Side-chain replacements in a minibinder designed against a DotI/IcmL family protein

The target is a DotI/IcmL family type IV secretion protein from Enterobacteriaceae, possibly a single domain of it. Its site is mostly helical, with a hydrophobic patch bordered by charged and polar side chains. The binder is a 92-residue miniprotein that presents mainly β-strands to this surface. All structures and outcomes here come from computation, and no affinity has been measured.

Target sequence: TFGSMTLSEAFNLDFVHYRKQITTLAPRFSEAGFAGYVNALQASNILDTIKKEKFNLTTTIGAGTLVNQGQMENGIWFWKFQYPVRMRLVGQTSTRPEQAFIFEITVRRVDPRIKPGGMEISQMVSRNAASGT

Starting binder: MSVDREYSLATDEPLTDEQLDEILRGLQAELRRDPRLSVTFIDGWLFVRDRQGVLRAQVGFFDPERVRIIARSDDEADRIFALISDLAREVQ

Folding the sequences together gives this model.
């Protein structure tokens, strides 16, 4: 689906092409969504690890759960999904421990004349999952 | 309505990653001269909003030669690209 495909592309980044990979994803997000995504990569030191230490970010996206949907007051339809996500940074000679997260994303409708596909991620938040989840 | 444009830079030599960041920082400084705009730079990407927080433009490089500009119109995208072109000549 749109959400899981976007999360997979967003969090499977290689150290040679990460700039192109990230820039290619910008239209999948609202401005706030994309800024949040890039800021999360920066604040977590993932970008520095990829860029400076030549690590690849590898991620598995589990089955999503629709946890809410409806119309905003302006009539725009939205969906909220939760995804279990497992991430790992893999370097040339070392691999860091896998971390598990729960991502909650908000997907909303966009005029398909503005964005082909008619959807964008407007919010992305995450939290650590309990060990073994 | 917004437009999503991809532009190619003509440079004598390929730009380095540091030069790409320098171009985007220069663009941020130039756009901030307009007090009606709020310009945020997050590693590799530039976001331009008006005083109400409404998105006016998003700018980022794919690689040393290609830039994505999402703006309100073709004219606005072209103007931003013209600034980028000027800045690229300055970092050569």
């Amino acid at each position: 689906t749109f959400g899981s495909m976007t999360l997979s592309e967003a969090f499977n980044l290689d150290f040679v092409h990460y700039r192109k990979q990230i820039t290619t994803l910008a239209p999948r997000f609202s401005e706030a969504g994309f800024a949040g995504y890039v800021n999360a990569l920066q604040a977590s030191n993932i970008l520095d690890t990829i860029k400076k230490e030549k690590f690849n970010l590898t991620t598995t996206i589990g089955a999503g759960t629709l946890v809410n949907q409806g119309q905003m007051e302006n009539g725009i339809w939205f969906w909220k999904f939760q995804y279990p996500v497992r991430m790992r940074l893999v370097g040339q000679t070392s691999t860091r421990p896998e971390q598990a997260f729960i991502f909650e994303i908000t997907v909303r409708r966009v005029d398909p004349r503005i964005k082909p596909g008619g959807m964008e991620i407007s919010q992305m938040v995450s939290r650590n999952a309990a060990s073994g989840t | 309505m917004s437009v999503d444009r991809e532009y190619s830079l003509a440079t004598d030599e390929p730009l380095t990653d540091e030069q790409l960041d320098e171009i985007l920082r220069g663009l941020q400084a130039e756009l901030r001269r307009d007090p009606r705009l709020s310009v945020t730079f997050i590693d590799g990407w530039l976001f331009v909003r008006d005083r109400q927080g409404v998105l006016r433009a998003q700018v980022g490089f794919f690689d040393p030669e290609r830039v994505r500009i999402i703006a309100r119109s073709d004219d606005e995208a072209d103007r931003i690209f013209a600034l980028i072109s000027d800045l690229a000549r300055e970092v050569q």

At the start, binder Ile42, Trp45 and Phe47 cover the patch formed by target Phe34, Ala35 and Val38. Binder Asp21 and Arg49 form salt bridges with target Arg19 and Glu31, respectively. Each variant is made from, and compared with, the best design so far, called the reference. Replacements are always in the binder.

Met1Asp alters the N-terminal residue, which only grazes target Arg113. The variant comes out ahead in the prediction and becomes the reference. Asp1 has no lasting contact, but the binder shifts: its Ser2 and Asp43 gain hydrogen bonds to target Glu31 and Tyr18, while its Trp45 no longer packs against target Thr23 and Ala26. The benefit may lie in this repositioning, although the contacts do not show how Asp1 causes it.

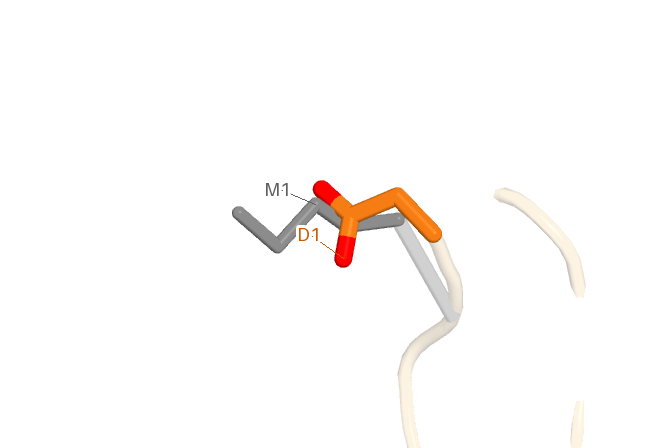
Met1Asp, with the old binder overlaid on the new pose, the old side chain gray and the new one orange; target residues, blue in the close-ups, are too distant to appear here. Only one of the repeated predictions is pictured each time, with dashes for its possible hydrogen bonds; the description keeps to bonds found in a majority of the models.

Asp17Asn + Arg68Leu changes a first-helix residue that pairs with target Arg19 and a fifth-strand residue that hydrogen-bonds to the backbone of target Thr23 and lies against Pro27. The prediction puts it far behind, with no reliable placement of the binder. Asparagine lacks the charge for the salt bridge, and leucine's side chain cannot donate a hydrogen bond; either loss could be responsible.

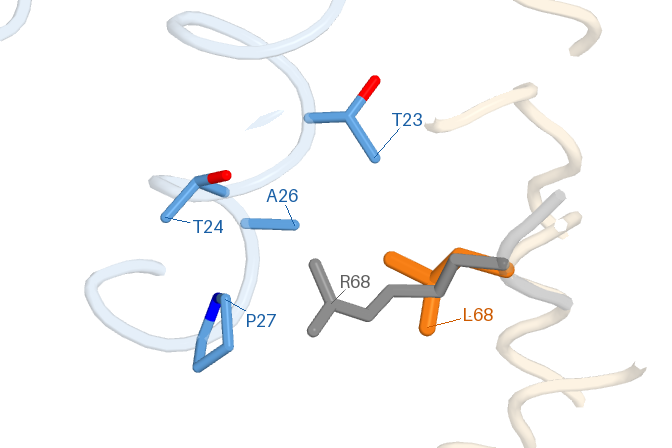
Arg68Leu beside target Thr23, Thr24, Ala26 and Pro27.

In Leu20Phe + Phe62Asn, the outgoing leucine rests against target Arg19. The outgoing phenylalanine, in the fourth strand, contacts target Thr23 and shares a main-chain hydrogen bond with Lys20. This pair comes out far behind, and its docking is uncertain. Crowding at position 20 and loss of nonpolar surface at 62 are both plausible causes.

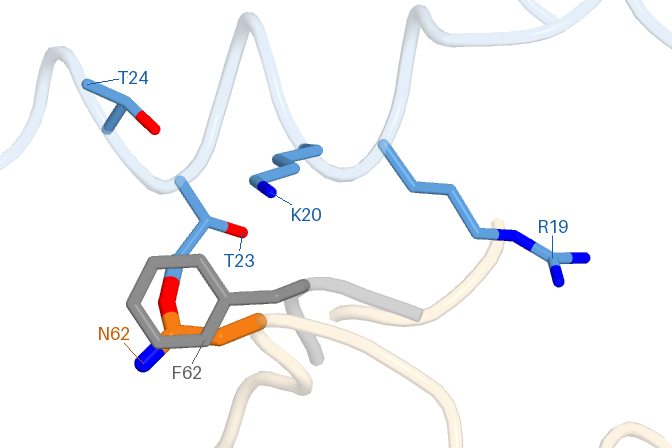
Phe62Asn with target Arg19, Lys20, Thr23 and Thr24.

Arg66Tyr removes a fifth-strand positive charge lying near the likewise positive target Lys20. The variant falls far behind in the prediction, which finds no dependable pose. Relieving repulsion would ordinarily help, so the contacts leave this result unexplained.

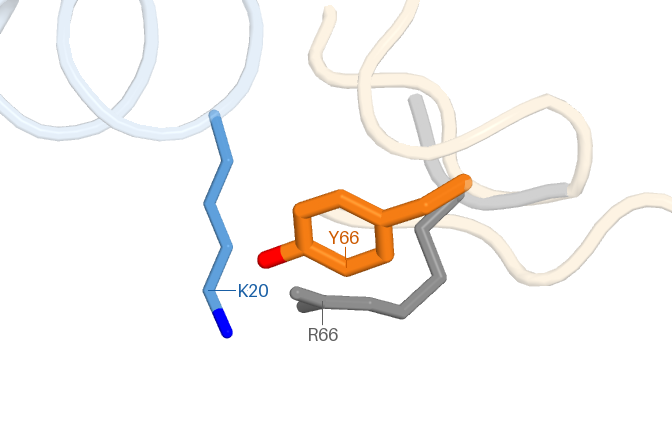
Arg66Tyr near target Lys20, superimposed on the earlier design's pose.

Ser2Lys + Arg72Lys replaces two loop residues, a serine hydrogen-bonded to target Glu31 and an arginine with no persistent target contact. It comes out far behind, without a well-defined complex. Lysine might suit a nearby glutamate in charge yet be too long to stand in for serine, although the two replacements cannot be separated.

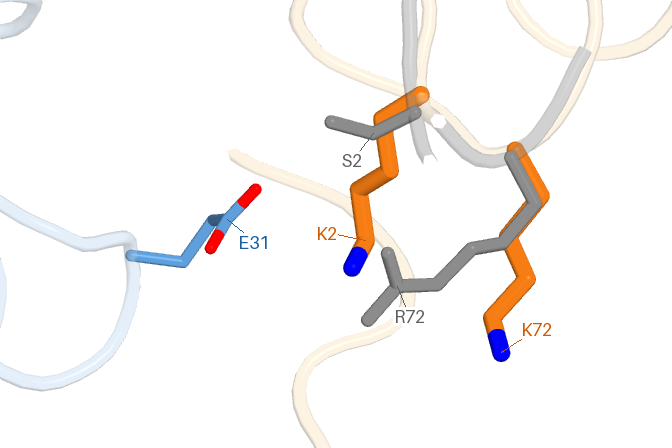
Ser2Lys and Arg72Lys, with target Glu31.

Phe62Leu puts an aliphatic side chain in place of the ring against target Thr23. The prediction leaves it far behind. Leu62 keeps the main-chain bond to target Lys20 and touches both Lys20 and Thr23, but the binder moves, gaining some contacts while its Ser2 loses target Glu31 and its Ile42 loses target Asn39 and Gln42. Hydrophobicity alone seems insufficient here; the ring's size or flatness may matter.

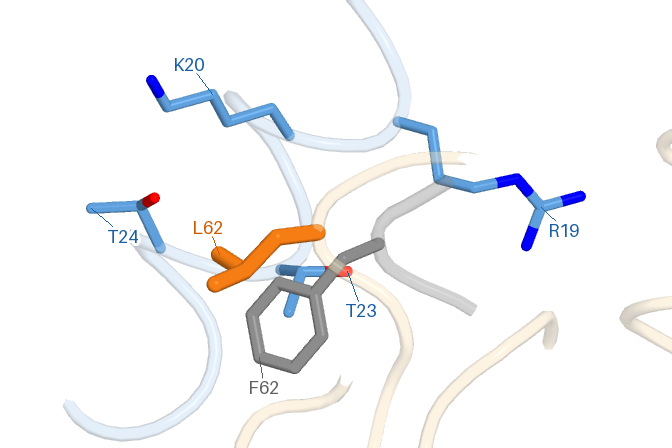
Phe62Leu among target Arg19, Lys20, Thr23 and Thr24.

Asp4Glu + Arg68His lengthens a first-strand residue with no regular target contact and replaces the arginine that reaches target Thr23 and Pro27. The result is far behind the reference, with no trustworthy pose. Histidine is shorter and mostly uncharged, so it may miss the target backbone, but an effect of Glu4 is not excluded.

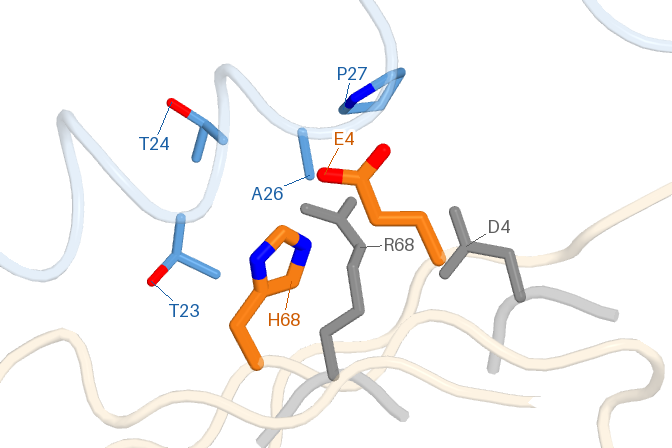
Arg68His and Asp4Glu, with target Thr23, Thr24, Ala26 and Pro27.

Phe61Tyr + Arg72Lys adds a hydroxyl to a fourth-strand residue whose backbone hydrogen-bonds to target Thr23, and again changes the noncontacting Arg72. This variant comes out behind in the prediction. Tyr61 only brushes target Arg19 and Thr23, and Lys72 remains uninvolved. Binder Phe62 gains contact with target Arg19 but loses its main-chain bond to Lys20. A disturbed strand edge is a likely explanation, although the tyrosine is not tested alone.

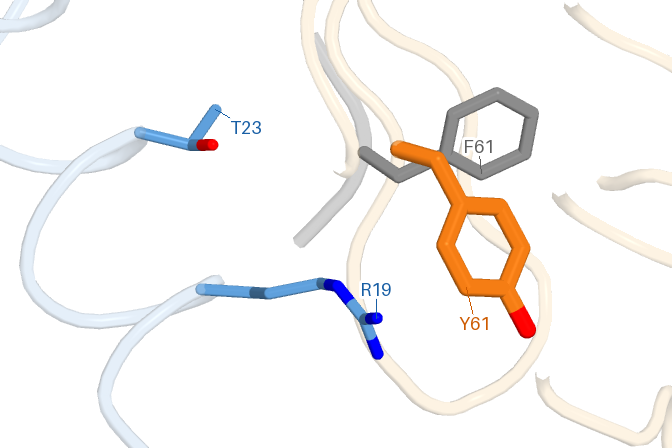
Phe61Tyr next to target Arg19 and Thr23.

Asp4Met + Trp45Gln changes the noncontacting Asp4 and a central third-strand tryptophan, which hydrogen-bonds to target Thr23 and spreads across Tyr18, Arg19, Ile22, Phe34, Val38 and Leu47. The pair comes out far ahead in the prediction, and both replacements enter the reference. Gln45 retains the hydrogen bond and lies against target Ala26 and Phe34, while Met4 makes no steady contact. The pose shifts, bringing binder Asp1 against target Arg113, binder Asp21 into a salt bridge with target Arg19, and binder Thr40 into a hydrogen bond with target Glu31; binder Ser2 gives up its bond to that glutamate. A slimmer residue at 45 may let the sheet settle better, but Met4 could also contribute.

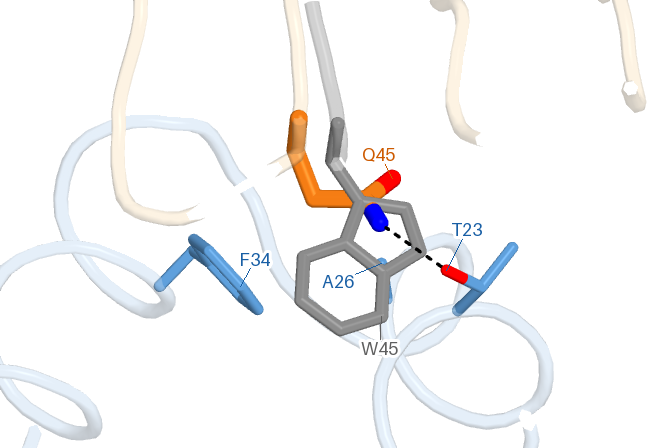
Trp45Gln with target Thr23, Ala26 and Phe34, the old binder overlaid on the new pose.

Asp17Ile + Gln45Leu substitutes nonpolar side chains for the partners of target Arg19 and Thr23. The prediction places it far behind and cannot settle on a pose. Neither new side chain can make its predecessor's polar interaction, which probably costs more than any added hydrophobic contact returns.

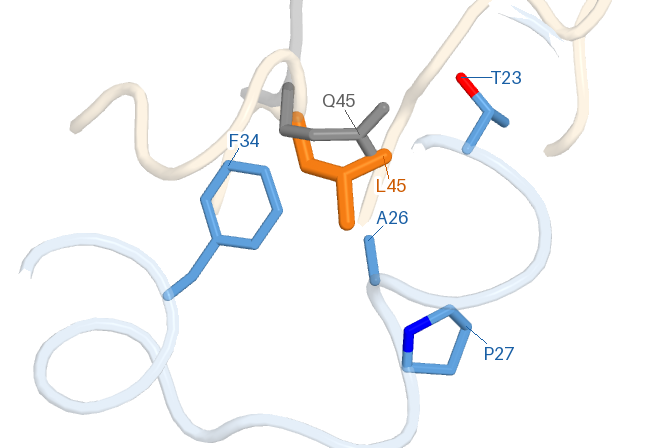
Gln45Leu superimposed on the earlier pose, with target Thr23, Ala26, Pro27 and Phe34.

Gln45Arg + Phe62Glu introduces charges at two positions that touch target Thr23, the first also meeting Ala26 and Phe34, and the second Lys20. It too comes out far behind, with no credible docking. Although glutamate could in principle pair with target Lys20, burying charge against these largely uncharged neighbors may be costly.

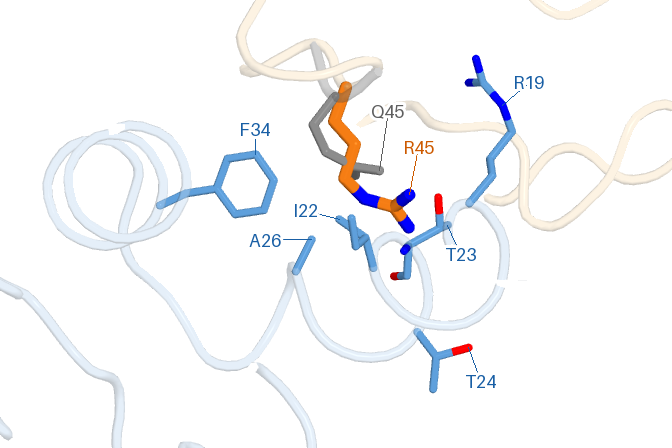
Gln45Arg superimposed on the earlier pose, with target Arg19, Ile22, Thr23, Thr24, Ala26 and Phe34.

Gly60Val + Phe62Tyr enlarges a fourth-strand glycine that just reaches target Thr23 and the phenylalanine against Lys20 and Thr23. The variant lands far behind in the prediction. The binder adopts a different pose, with Val60 against target Arg19 and Thr23, and Tyr62 making only glancing contact with Arg19. The main-chain bond to target Lys20 is gone, suggesting that one or both additions prevent the strand's close approach.

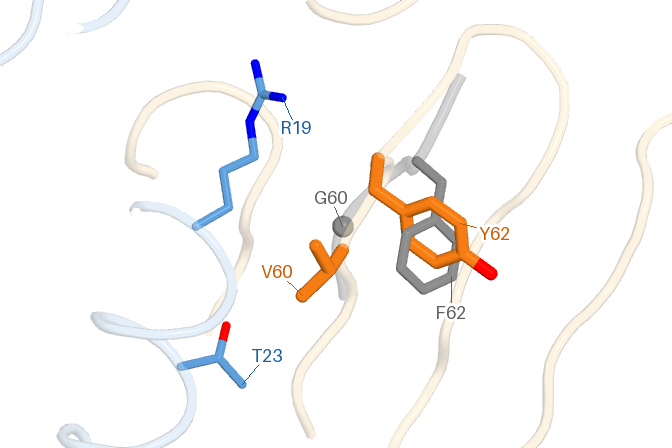
Phe62Tyr and Gly60Val with target Arg19 and Thr23, the old binder overlaid on the new pose.

Phe61Asn changes the residue that bonds to target Thr23 through its backbone. It comes out far behind, and the binder's position is unresolved. Asparagine has the same backbone groups, so the phenyl ring may act indirectly, supporting the fold that holds this strand in place.

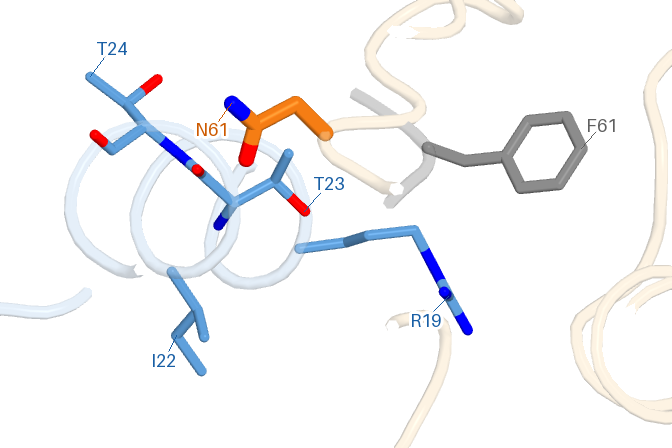
Phe61Asn superimposed on the earlier pose, with target Arg19, Ile22, Thr23 and Thr24.

Gln45His exchanges the amide that bonds to target Thr23, beside Ala26 and Phe34, for an imidazole. The prediction ranks it far behind. His45 preserves these contacts and adds target Ile22, but binder Arg68 loses its bond to the backbone of target Thr23. A hydrogen bond from position 45 thus appears insufficient. Glutamine's slender, flexible shape may fit better than a ring, consistent with the earlier tryptophan result.

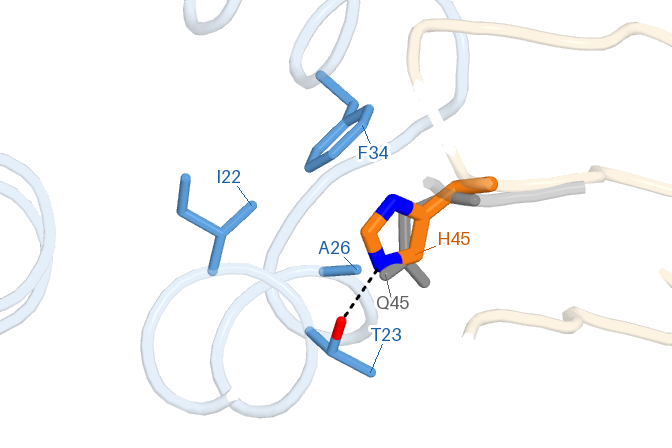
Gln45His with target Ile22, Thr23, Ala26 and Phe34.

Arg49Lys keeps the charge of the third-strand residue that forms a salt bridge with target Glu31. It comes out ahead in the prediction and is carried forward. Lys49 maintains the bridge and also packs against the glutamate, while binder Gln58 gains a hydrogen bond to the backbone of target Ala26. The smaller charged group may allow a closer fit.

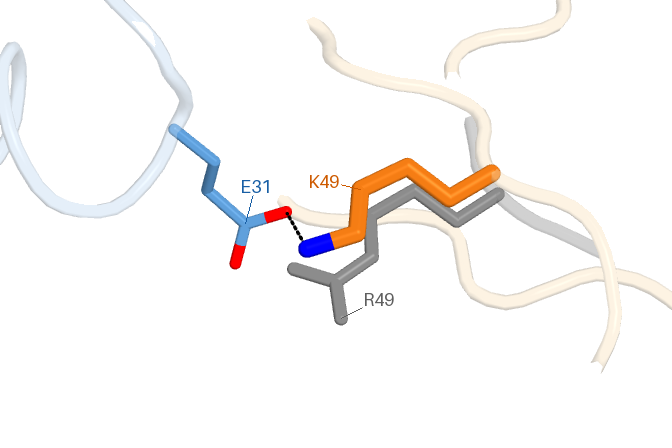
Arg49Lys beside target Glu31.

Phe62Asn, this time alone, replaces the ring against target Lys20 and Thr23 with a small amide. The variant comes out far behind. Asn62 still touches target Lys20 but loses both the main-chain bond and the Thr23 contact. Binder Asp43 also loses its salt bridge to target Lys51, and binder Arg68 its contact with target Pro27. As with leucine, removing the ring seems to affect contacts well beyond this position.

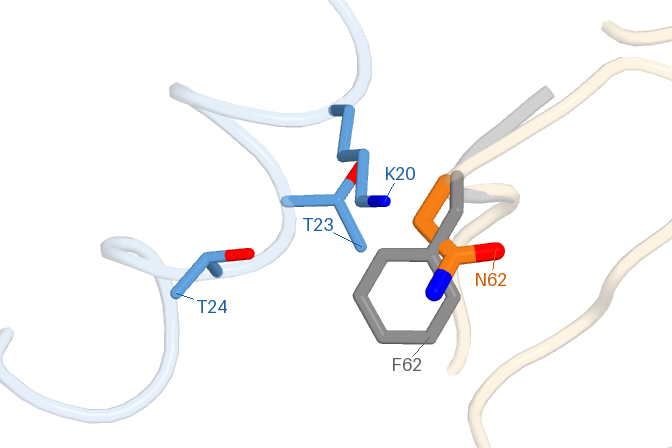
Phe62Asn with target Lys20, Thr23 and Thr24.

The best design overall is Met1Asp + Asp4Met + Trp45Gln + Arg49Lys. It comes out far ahead of the starting binder in the prediction, with a confidently modelled interface in which binder Asp1, Ser2 and Val54 also reach the target loop containing Arg113 and Ile114.

Final binder: DSVMREYSLATDEPLTDEQLDEILRGLQAELRRDPRLSVTFIDGQLFVKDRQGVLRAQVGFFDPERVRIIARSDDEADRIFALISDLAREVQ

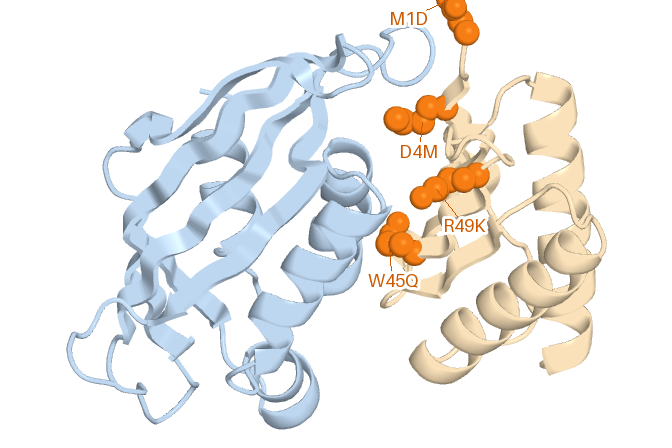
The final complex, with the target pale blue, the binder pale orange, and side chains that differ from the start as orange spheres.

The predictions favor a binder that surrounds target Thr23 with hydrogen bonds from Gln45, Arg68 and the backbone of Phe61, with Phe62 anchored against target Lys20. Position 45 does best with a flexible, neutral amide, and positions 61 and 62 with phenylalanine. Nonpolar binder Ile42 and Phe47 cover the patch around target Phe34, although neither is varied. Around this center, the favored design places binder Asp17 and Asp21 opposite target Arg19, binder Asp43 opposite target Lys51, and binder Lys49 opposite target Glu31. Aspartate is preferred to methionine at binder position 1.

The clearest replacements to avoid in the binder are histidine at 45, asparagine at 61, leucine or asparagine at 62, and tyrosine at 66, despite the apparent repulsion it would relieve. On the weaker evidence of paired replacements, the predictions also discourage enlarging Ser2, Leu20 or Gly60, neutralizing Asp17, replacing Arg68, putting leucine or arginine at 45, and adding a hydroxyl to either fourth-strand phenylalanine.